Mutating a nanobody against a plant defensin-like protein

The target is a cysteine-rich, defensin-like protein from Kalanchoe fedtschenkoi, or possibly one domain of it. The site considered here is a patch of strands and neighbouring loops.

Target sequence: MSYARKMCTLGIGVCGDNCNSLCKQQNPESEGYCNTDTQIPLCFCVYPCGPPDPPPTCRGGTGACDACGDPCCNERCARSYPGGTGACELVYSGVSGCYCYYPC

Starting binder, a 125-residue nanobody: QVQLVESGGGSVQAGGSLRLSCVASGDISNIFVMGWFRQAPGKEREGVAALVRANGAPYYADSVKGRFTVSLDNAKNTVYLQMNSLKPEDTALYYCAAFQRVRGEHSGKGPFAYWGQGTQVTVSA

Predicted complex (target, then binder):
């Protein structure tokens, strides 16, 4: 589950026909909203201010596992790919392969 | 916290003038608009005038345009309402308000507005 992006709010003035366009001029990722709860129409910009999406993860095989199993596979993957980790996965009856997971 | 203190209310005959003041103190770093509201007995509170702190852009309700002028002294954190050509219909309790420009996350939680206790304006025929 990726983490939710935080949304921030910045008041920029009183509303006119142009609240949303003023918000987008300051920040193209923002949306303008006119708040009238107080009976003075206030212009607010809402924009993402949380961390970006996490990087993708790739998978690749690096041959058969040996008797050492997961720890040795993991070490092999870390050497083979920056940021890589690995585990032994059953390929077919009686045969396990070492598969690496790494940022790409 | 923001504190707002109004002054300048009173009684005046129709056609007269009054000047209201509102001094803001405390942590005002996130206040982007200051304004004036009024409430007459038995009526809903209504917005009267407001001013954007950053650039001085004013807002006026239609019922007061041309008669009232809002202004701001940034050095004193004081917003003024100059009320001219007063009418009996302007009789009300007048409130100062200050609005936050940053509400944290987009949830809108917490107060976005601070209010004074109000100052009475009475306009006799």
């Amino acid at each position: 589950m990726s983490y939710a992006r935080k949304m921030c709010t910045l008041g920029i003035g009183v509303c006119g026909d142009n609240c949303n366009s003023l918000c987008k001029q300051q920040n193209p990722e923002s949306e303008g909203y006119c708040n009238t709860d107080t009976q003075i129409p206030l212009c607010f910009c809402v924009y993402p201010c949380g961390p970006p999406d996490p990087p993708p993860t790739c998978r690749g095989g690096t041959g058969a596992c040996d008797a050492c199993g997961d720890p040795c596979c993991n070490e092999r993957c870390a050497r083979s790919y920056p940021g890589g980790t690995g585990a032994c996965e059953l390929v077919y009856s009686g045969v396990s392969g070492c598969y690496c997971y790494y940022p790409c | 916290q923001v504190q707002l203190v109004e002054s300048g209310g009173g009684s005046v005959q129709a056609g007269g003038s009054l000047r209201l003041s509102c001094v803001a103190s405390g942590d005002i770093s996130n206040i982007f608009v200051m304004g004036w509201f009024r409430q007459a007995p038995g009526k809903e509170r209504e917005g009267v005038a407001a001013l954007v702190r950053a650039n001085g852009a004013p807002y006026y309700a239609d019922s007061v345009k041309g008669r009232f002028t809002v202004s701001l002294d940034n050095a004193k954190n004081t917003v003024y309402l100059q009320m001219n050509s007063l009418k009996p219909e302007d009789t009300a309790l007048y409130y100062c308000a200050a609005f936050q420009r940053v509400r944290g996350e987009h949830s809108g939680k917490g107060p976005f507005a601070y209010w004074g206790q109000g100052t009475q304006v009475t306009v006799s025929a």

Residues are numbered sequentially along each chain, not by an antibody scheme, and CDR1, CDR2 and CDR3 are the binder's variable loops. Every structure and binding effect below is a model prediction, and experiments might disagree. Each design mutates the parent sequence, meaning the best so far, and is compared with it.

1. Does mutating the binder's Phe112 to Glu, in CDR3, improve, impair or maintain predicted binding? It likely maintains it. An aromatic ring gives way to a negative charge, but neither version can be placed reliably on the target, so there are no contacts to interpret. The starting sequence remains the parent.

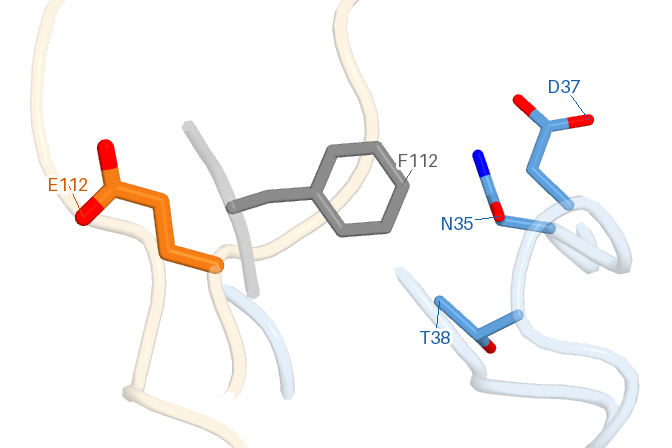
Phe112 to Glu, with the old side chain in gray, the new one in orange and the target's Asn35, Asp37 and Thr38 in blue. Here and below, any dashes link polar atoms that lie close in one sampled model; some don't hold up in repeat predictions, and the text doesn't count them.

2. How does Phe99 to Leu, in CDR3, rate as a modification? Most likely harmful to predicted binding. Leucine keeps the position hydrophobic but gives up the broad, flat ring. That surface may matter, though with both poses uncertain this is a guess. The mutation is dropped.

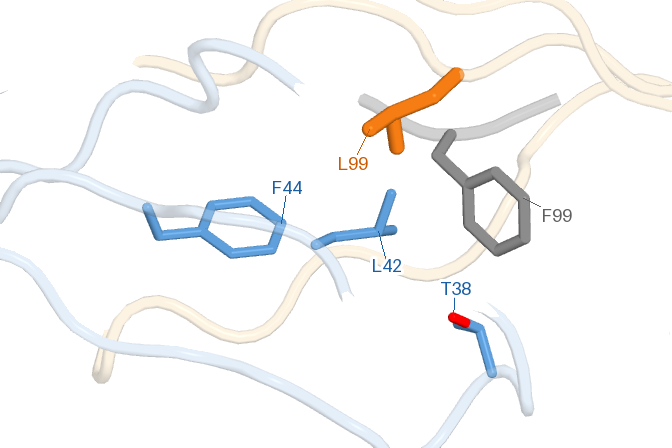
Phe99 to Leu, with the target's Thr38, Leu42 and Phe44.

3. Should Tyr59 to Arg in CDR2, with Phe112 to Asn in CDR3, leave binding intact or change it? The pair is predicted to change it for the worse, and is not kept. Polar side chains replace aromatic ones at both positions. No dependable pose emerges to show which is responsible.

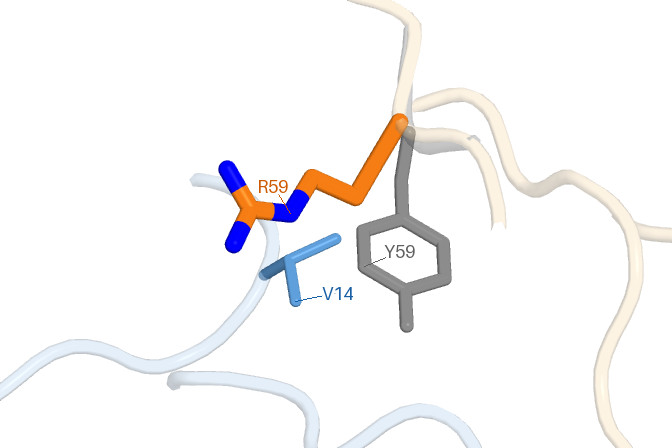
Tyr59 to Arg beside the target's Val14, with the old binder overlaid on the new pose.

4. Should Tyr59 to Gly, alone, bind worse than the parent sequence? Yes, it is predicted to, so the parent stays. Glycine removes the side chain and loosens the backbone. This suggests that the tyrosine contributes something, although the still unsettled pose cannot show what.

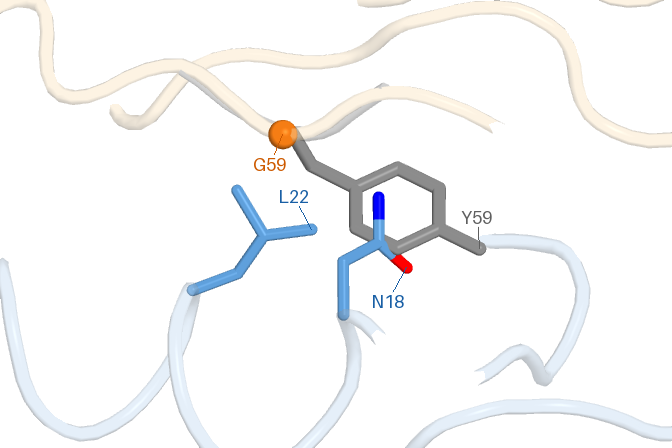
Tyr59 to Gly with the target's Asn18 and Leu22, the old binder overlaid on the new pose.

5. Does Phe32 to Leu in CDR1, with Phe99 to Leu and Gln100 to Arg in CDR3, strengthen, weaken or preserve binding? It weakens it, by this estimate, and is set aside. There is again no trustworthy pose. Leu99 was unfavorable alone, so the other mutations need not be at fault.

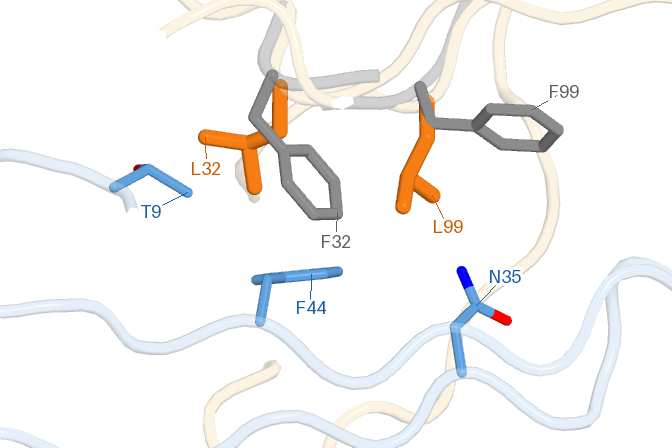
Phe32 to Leu and Phe99 to Leu with the target's Thr9, Asn35 and Phe44, the old binder overlaid on the new pose.

6. What is the predicted effect of Val102 to Asp with Pro111 to Phe, both in CDR3? Positive. A credible pose appears, with Phe111 resting against the target's Thr38 and Phe44, while Asp102 finds no lasting partner. A ring plausibly suits this nonpolar surface better than compact proline does, but the mutations are not tested separately. This becomes the parent sequence.

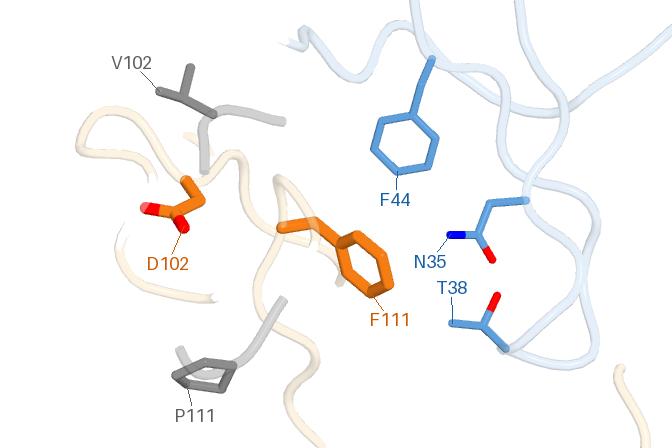
Pro111 to Phe and Val102 to Asp with the target's Asn35, Thr38 and Phe44, the old binder overlaid on the new pose.

7. Do Phe32 to Leu, Tyr59 to Ser and Phe111 to His, one in each CDR, improve, impair or maintain predicted binding? They likely impair it greatly, and are discarded. In the parent, Phe32 covers the target's Gly11, Ile12, Gly13 and Phe44, Tyr59 lies against its Val14, Ile40 and Pro41, and Phe111 meets its Thr38 and Phe44. With smaller or more polar replacements the pose becomes unreliable, perhaps because so much hydrophobic contact is disturbed at once.

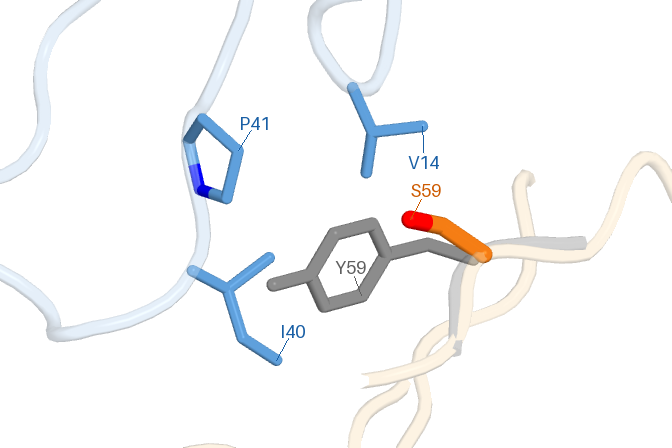
Tyr59 to Ser with the target's Val14, Ile40 and Pro41, the variant overlaid on the parent's pose.

8. How does Tyr59 to Ile in CDR2, with Phe111 to Tyr in CDR3, rate? Very harmful to predicted binding, most likely, so the parent stands. The pose is again uncertain. Branched isoleucine may cover the target's Val14, Ile40 and Pro41 less well than a ring, or the added hydroxyl at 111 may fit poorly by its Thr38 and Phe44. Either could be the cause.

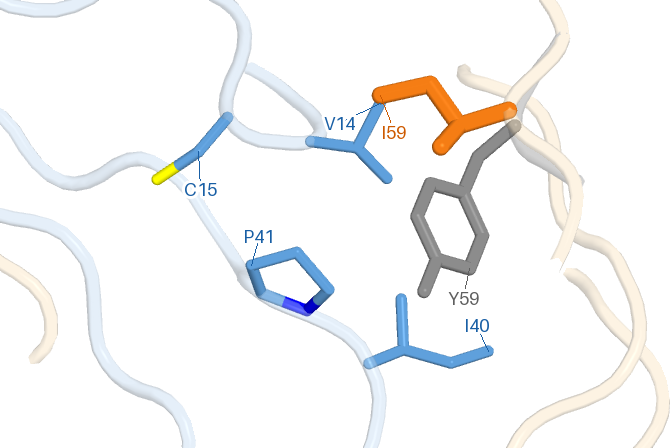
Tyr59 to Ile with the target's Val14, Cys15, Ile40 and Pro41, the variant overlaid on the parent's pose.

9. Should Val52 to Thr, in CDR2, leave binding intact or change it? It is predicted to change it greatly for the better. Valine leans on the target's Gly13 and Val14. Threonine, nearly the same shape, keeps the Gly13 contact and hydrogen-bonds to the backbone of Val14. Satisfying a polar group on that strand probably explains the gain, which comes even though the binder's framework Phe37 loses contact with the target's Gln39. Thr52 joins the parent sequence.

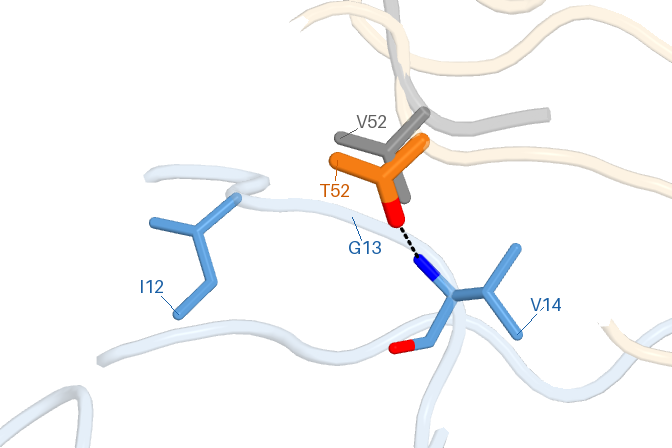
Val52 to Thr, with the target's Ile12, Gly13 and Val14.

10. Should a design with Gln100 to Lys, Gly110 to Glu and Ala113 to Leu, all in CDR3, bind worse than the parent sequence? No, it is predicted to bind better, and all three are carried forward. Gly110 only grazed the target's Phe44, whereas Glu110 lies along it and hydrogen-bonds to the target's Tyr33 and Asn35. Position 100 has no stable contact before or after, and Leu113 newly brushes the target's Thr38. Elsewhere, the binder's Gly47 backbone bonds to the target's Gln39, Tyr59 bonds to that residue's backbone, and Phe99 meets the target's Ile40. Glutamate's carboxylate suits its polar partners, but its share of the gain is not isolated.

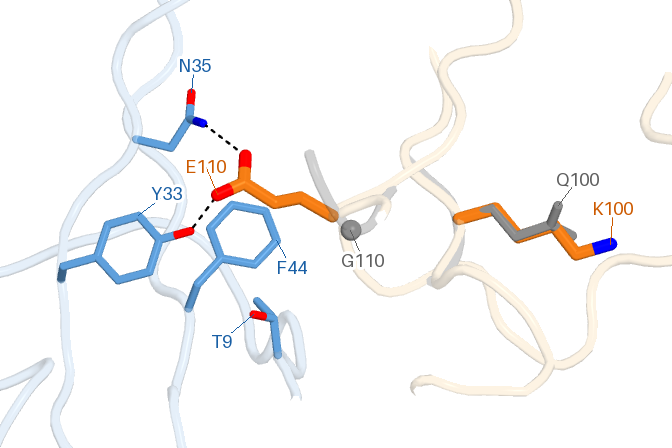
Gly110 to Glu and Gln100 to Lys, with the target's Thr9, Tyr33, Asn35 and Phe44.

11. Does Arg103 to Pro, in CDR3, strengthen, weaken or preserve binding? It preserves it, by this estimate. Neither residue holds onto the target, which may be why losing a charge and stiffening the loop matter little. The binder's Glu105 gains contact with the target's Cys8, to no evident benefit. The parent is unchanged.

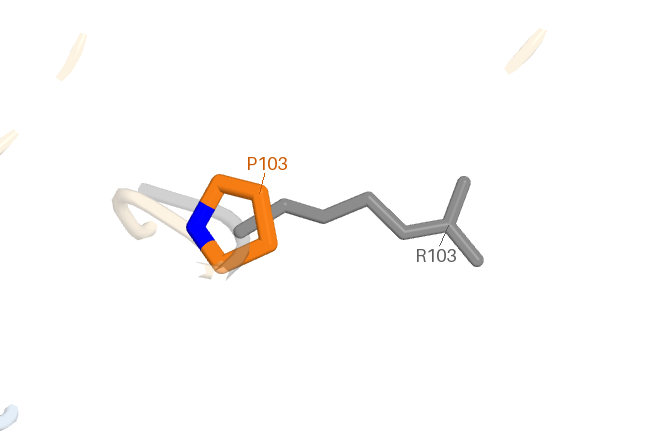
Arg103 to Pro, with no target residue near enough to draw.

12. What is the predicted effect of Ala50 to Ser and Tyr59 to Phe in CDR2, with Glu110 to Gln in CDR3? Negative. Ser50 touches the target's Ile40, as alanine did. Phe59 keeps tyrosine's nonpolar contacts but has no hydroxyl for the Gln39 backbone. Gln110 rests on the target's Thr9 and Phe44 but no longer bonds to Tyr33 and Asn35. The lost hydrogen bonds probably outweigh a new contact between the binder's His106 and the target's Met7, though blame cannot be divided. None of the mutations is kept.

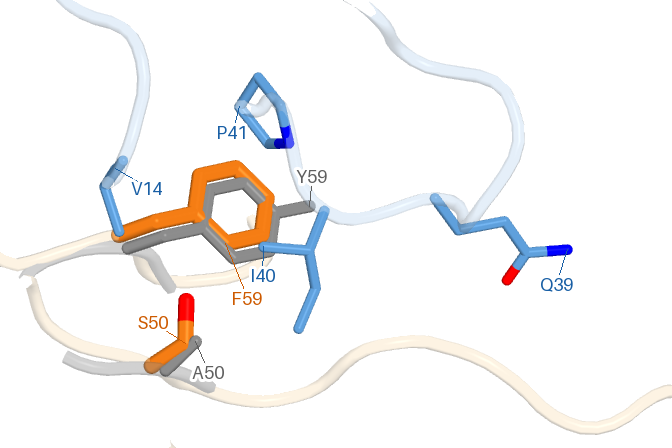
Tyr59 to Phe and Ala50 to Ser, with the target's Val14, Gln39, Ile40 and Pro41.

13. Does Asn55 to Ser in CDR2, with Asp102 to Leu and His106 to Tyr in CDR3, improve, impair or maintain predicted binding? It likely maintains it, so the parent stays. Position 55 remains unengaged, and Leu102 just reaches the target's Thr9. Where His106 skimmed the target's Lys6, Tyr106 sits against Thr9 and forms a backbone-to-backbone hydrogen bond with Met7. The binder's Gly104 bonds similarly with Thr9. The contacts do not explain why these additions bring no gain.

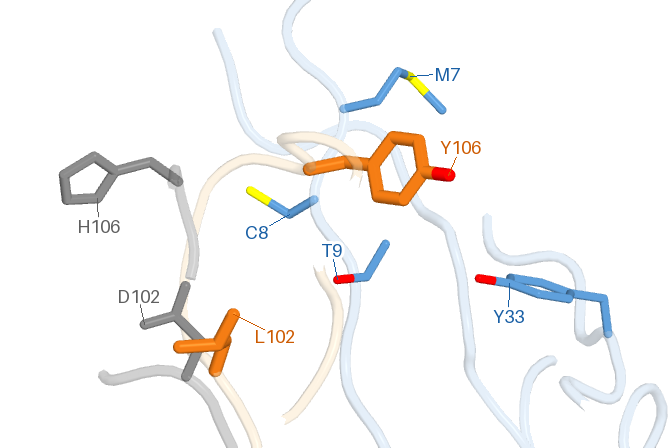
His106 to Tyr and Asp102 to Leu with the target's Met7, Cys8, Thr9 and Tyr33, the old binder overlaid on the new pose.

14. How does Ala54 to Ser, in CDR2, rate? Neutral for predicted binding, most likely. Alanine has no persistent contact, and serine makes only a glancing one with the target's Ile12, whose nonpolar side chain offers a hydroxyl little. The parent keeps alanine.

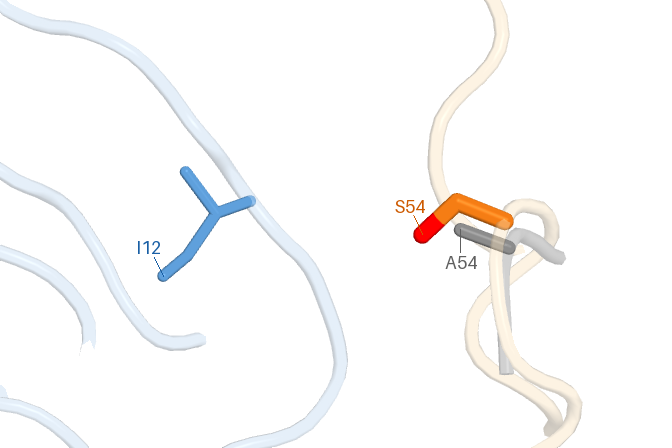
Ala54 to Ser, with the target's Ile12.

15. Should Phe32 to Tyr in CDR1, with Leu51 to Phe and Tyr59 to Ser in CDR2, leave binding intact or change it? The set is predicted to make it much worse, and is rejected. The pose is no longer dependable. Ser59 is probably too short to replace tyrosine's packing and its bond to the target's Gln39. A hydroxyl on the ring covering the target's Gly11 to Gly13 and Phe44 could also hurt, as could extra bulk at 51, where leucine only grazed its Val14.

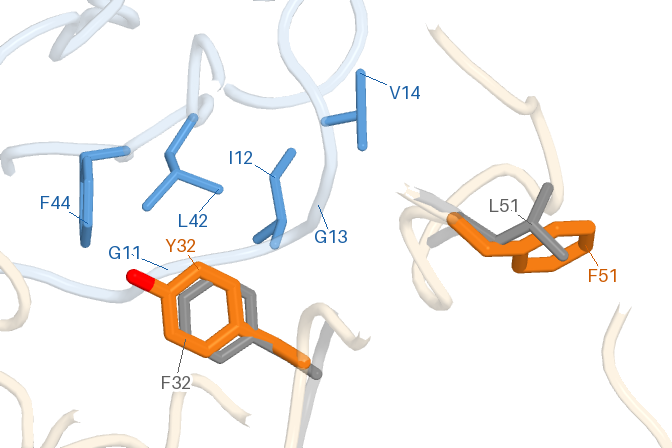
Phe32 to Tyr and Leu51 to Phe with the target's Gly11 to Val14, Leu42 and Phe44, the variant overlaid on the parent's pose.

16. Should Arg103 to Pro with His106 to Tyr, both in CDR3, bind worse than the parent sequence? No, the prediction is about the same, and the parent is retained. Histidine's faint touch on the target's Lys6 goes, and neither new residue engages the target steadily. Tyr106's contacts in design 13 therefore seem to depend on the surrounding sequence.

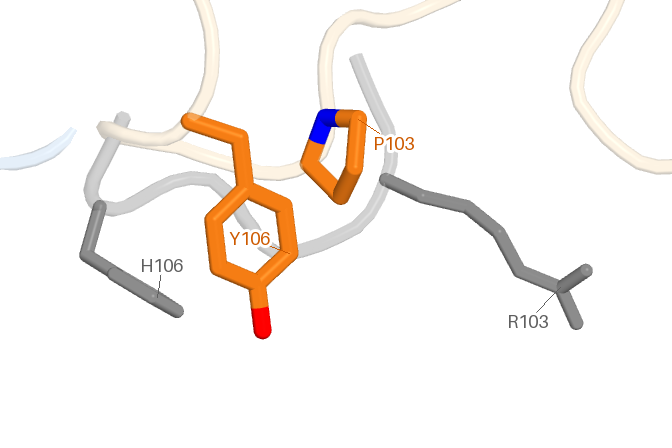
His106 to Tyr and Arg103 to Pro, the old binder overlaid on the new pose, with no target residue near enough to draw.

The best overall is design 10, which carries Val52 to Thr, Gln100 to Lys, Val102 to Asp, Gly110 to Glu, Pro111 to Phe and Ala113 to Leu. It is predicted to bind far better than the start, with moderate confidence in the modelled interface.

Its sequence: QVQLVESGGGSVQAGGSLRLSCVASGDISNIFVMGWFRQAPGKEREGVAALTRANGAPYYADSVKGRFTVSLDNAKNTVYLQMNSLKPEDTALYYCAAFKRDRGEHSGKEFFLYWGQGTQVTVSA

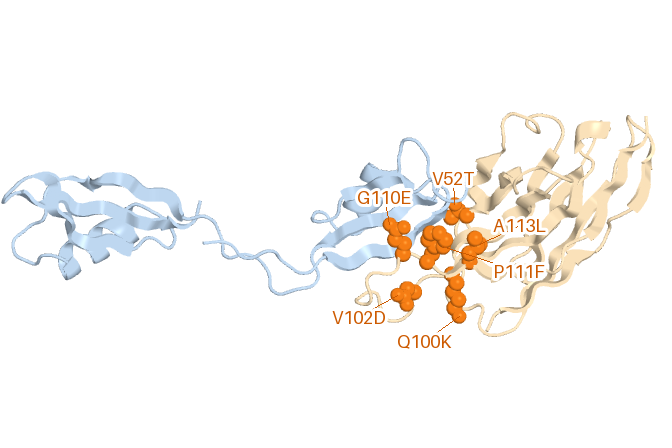
The whole final complex, with the target pale blue, the binder pale orange and side chains that differ from the start as orange spheres.

What does this target want? The predictions favor aromatic cover for its hydrophobic patch: the binder's Phe32 over Gly11 to Gly13 and Phe44, Phe99 and Phe111 around Thr38 and Leu42, and Tyr59 across Val14, Ile40 and Pro41. The binder's Val33, Phe37 and Ala50 add nonpolar packing.

They also favor well-placed hydrogen bonds. The clearest case is a small hydroxyl-bearing side chain at binder position 52, facing the target's Val14 backbone. Glu110 reaches the target's Tyr33 and Asn35, Tyr59 and Gly47 engage its Gln39, and Arg101 bonds to its Gly11 backbone while resting on Leu10.

The predictions argue against replacing Tyr59 or shrinking Phe99. Every design that replaces Phe32, Glu110 or Phe111 also fares worse, even with a close chemical relative, though always alongside other mutations. The substitutions tried at peripheral binder positions 54, 55, 103 and 106 offer little predicted gain, even where they add contacts.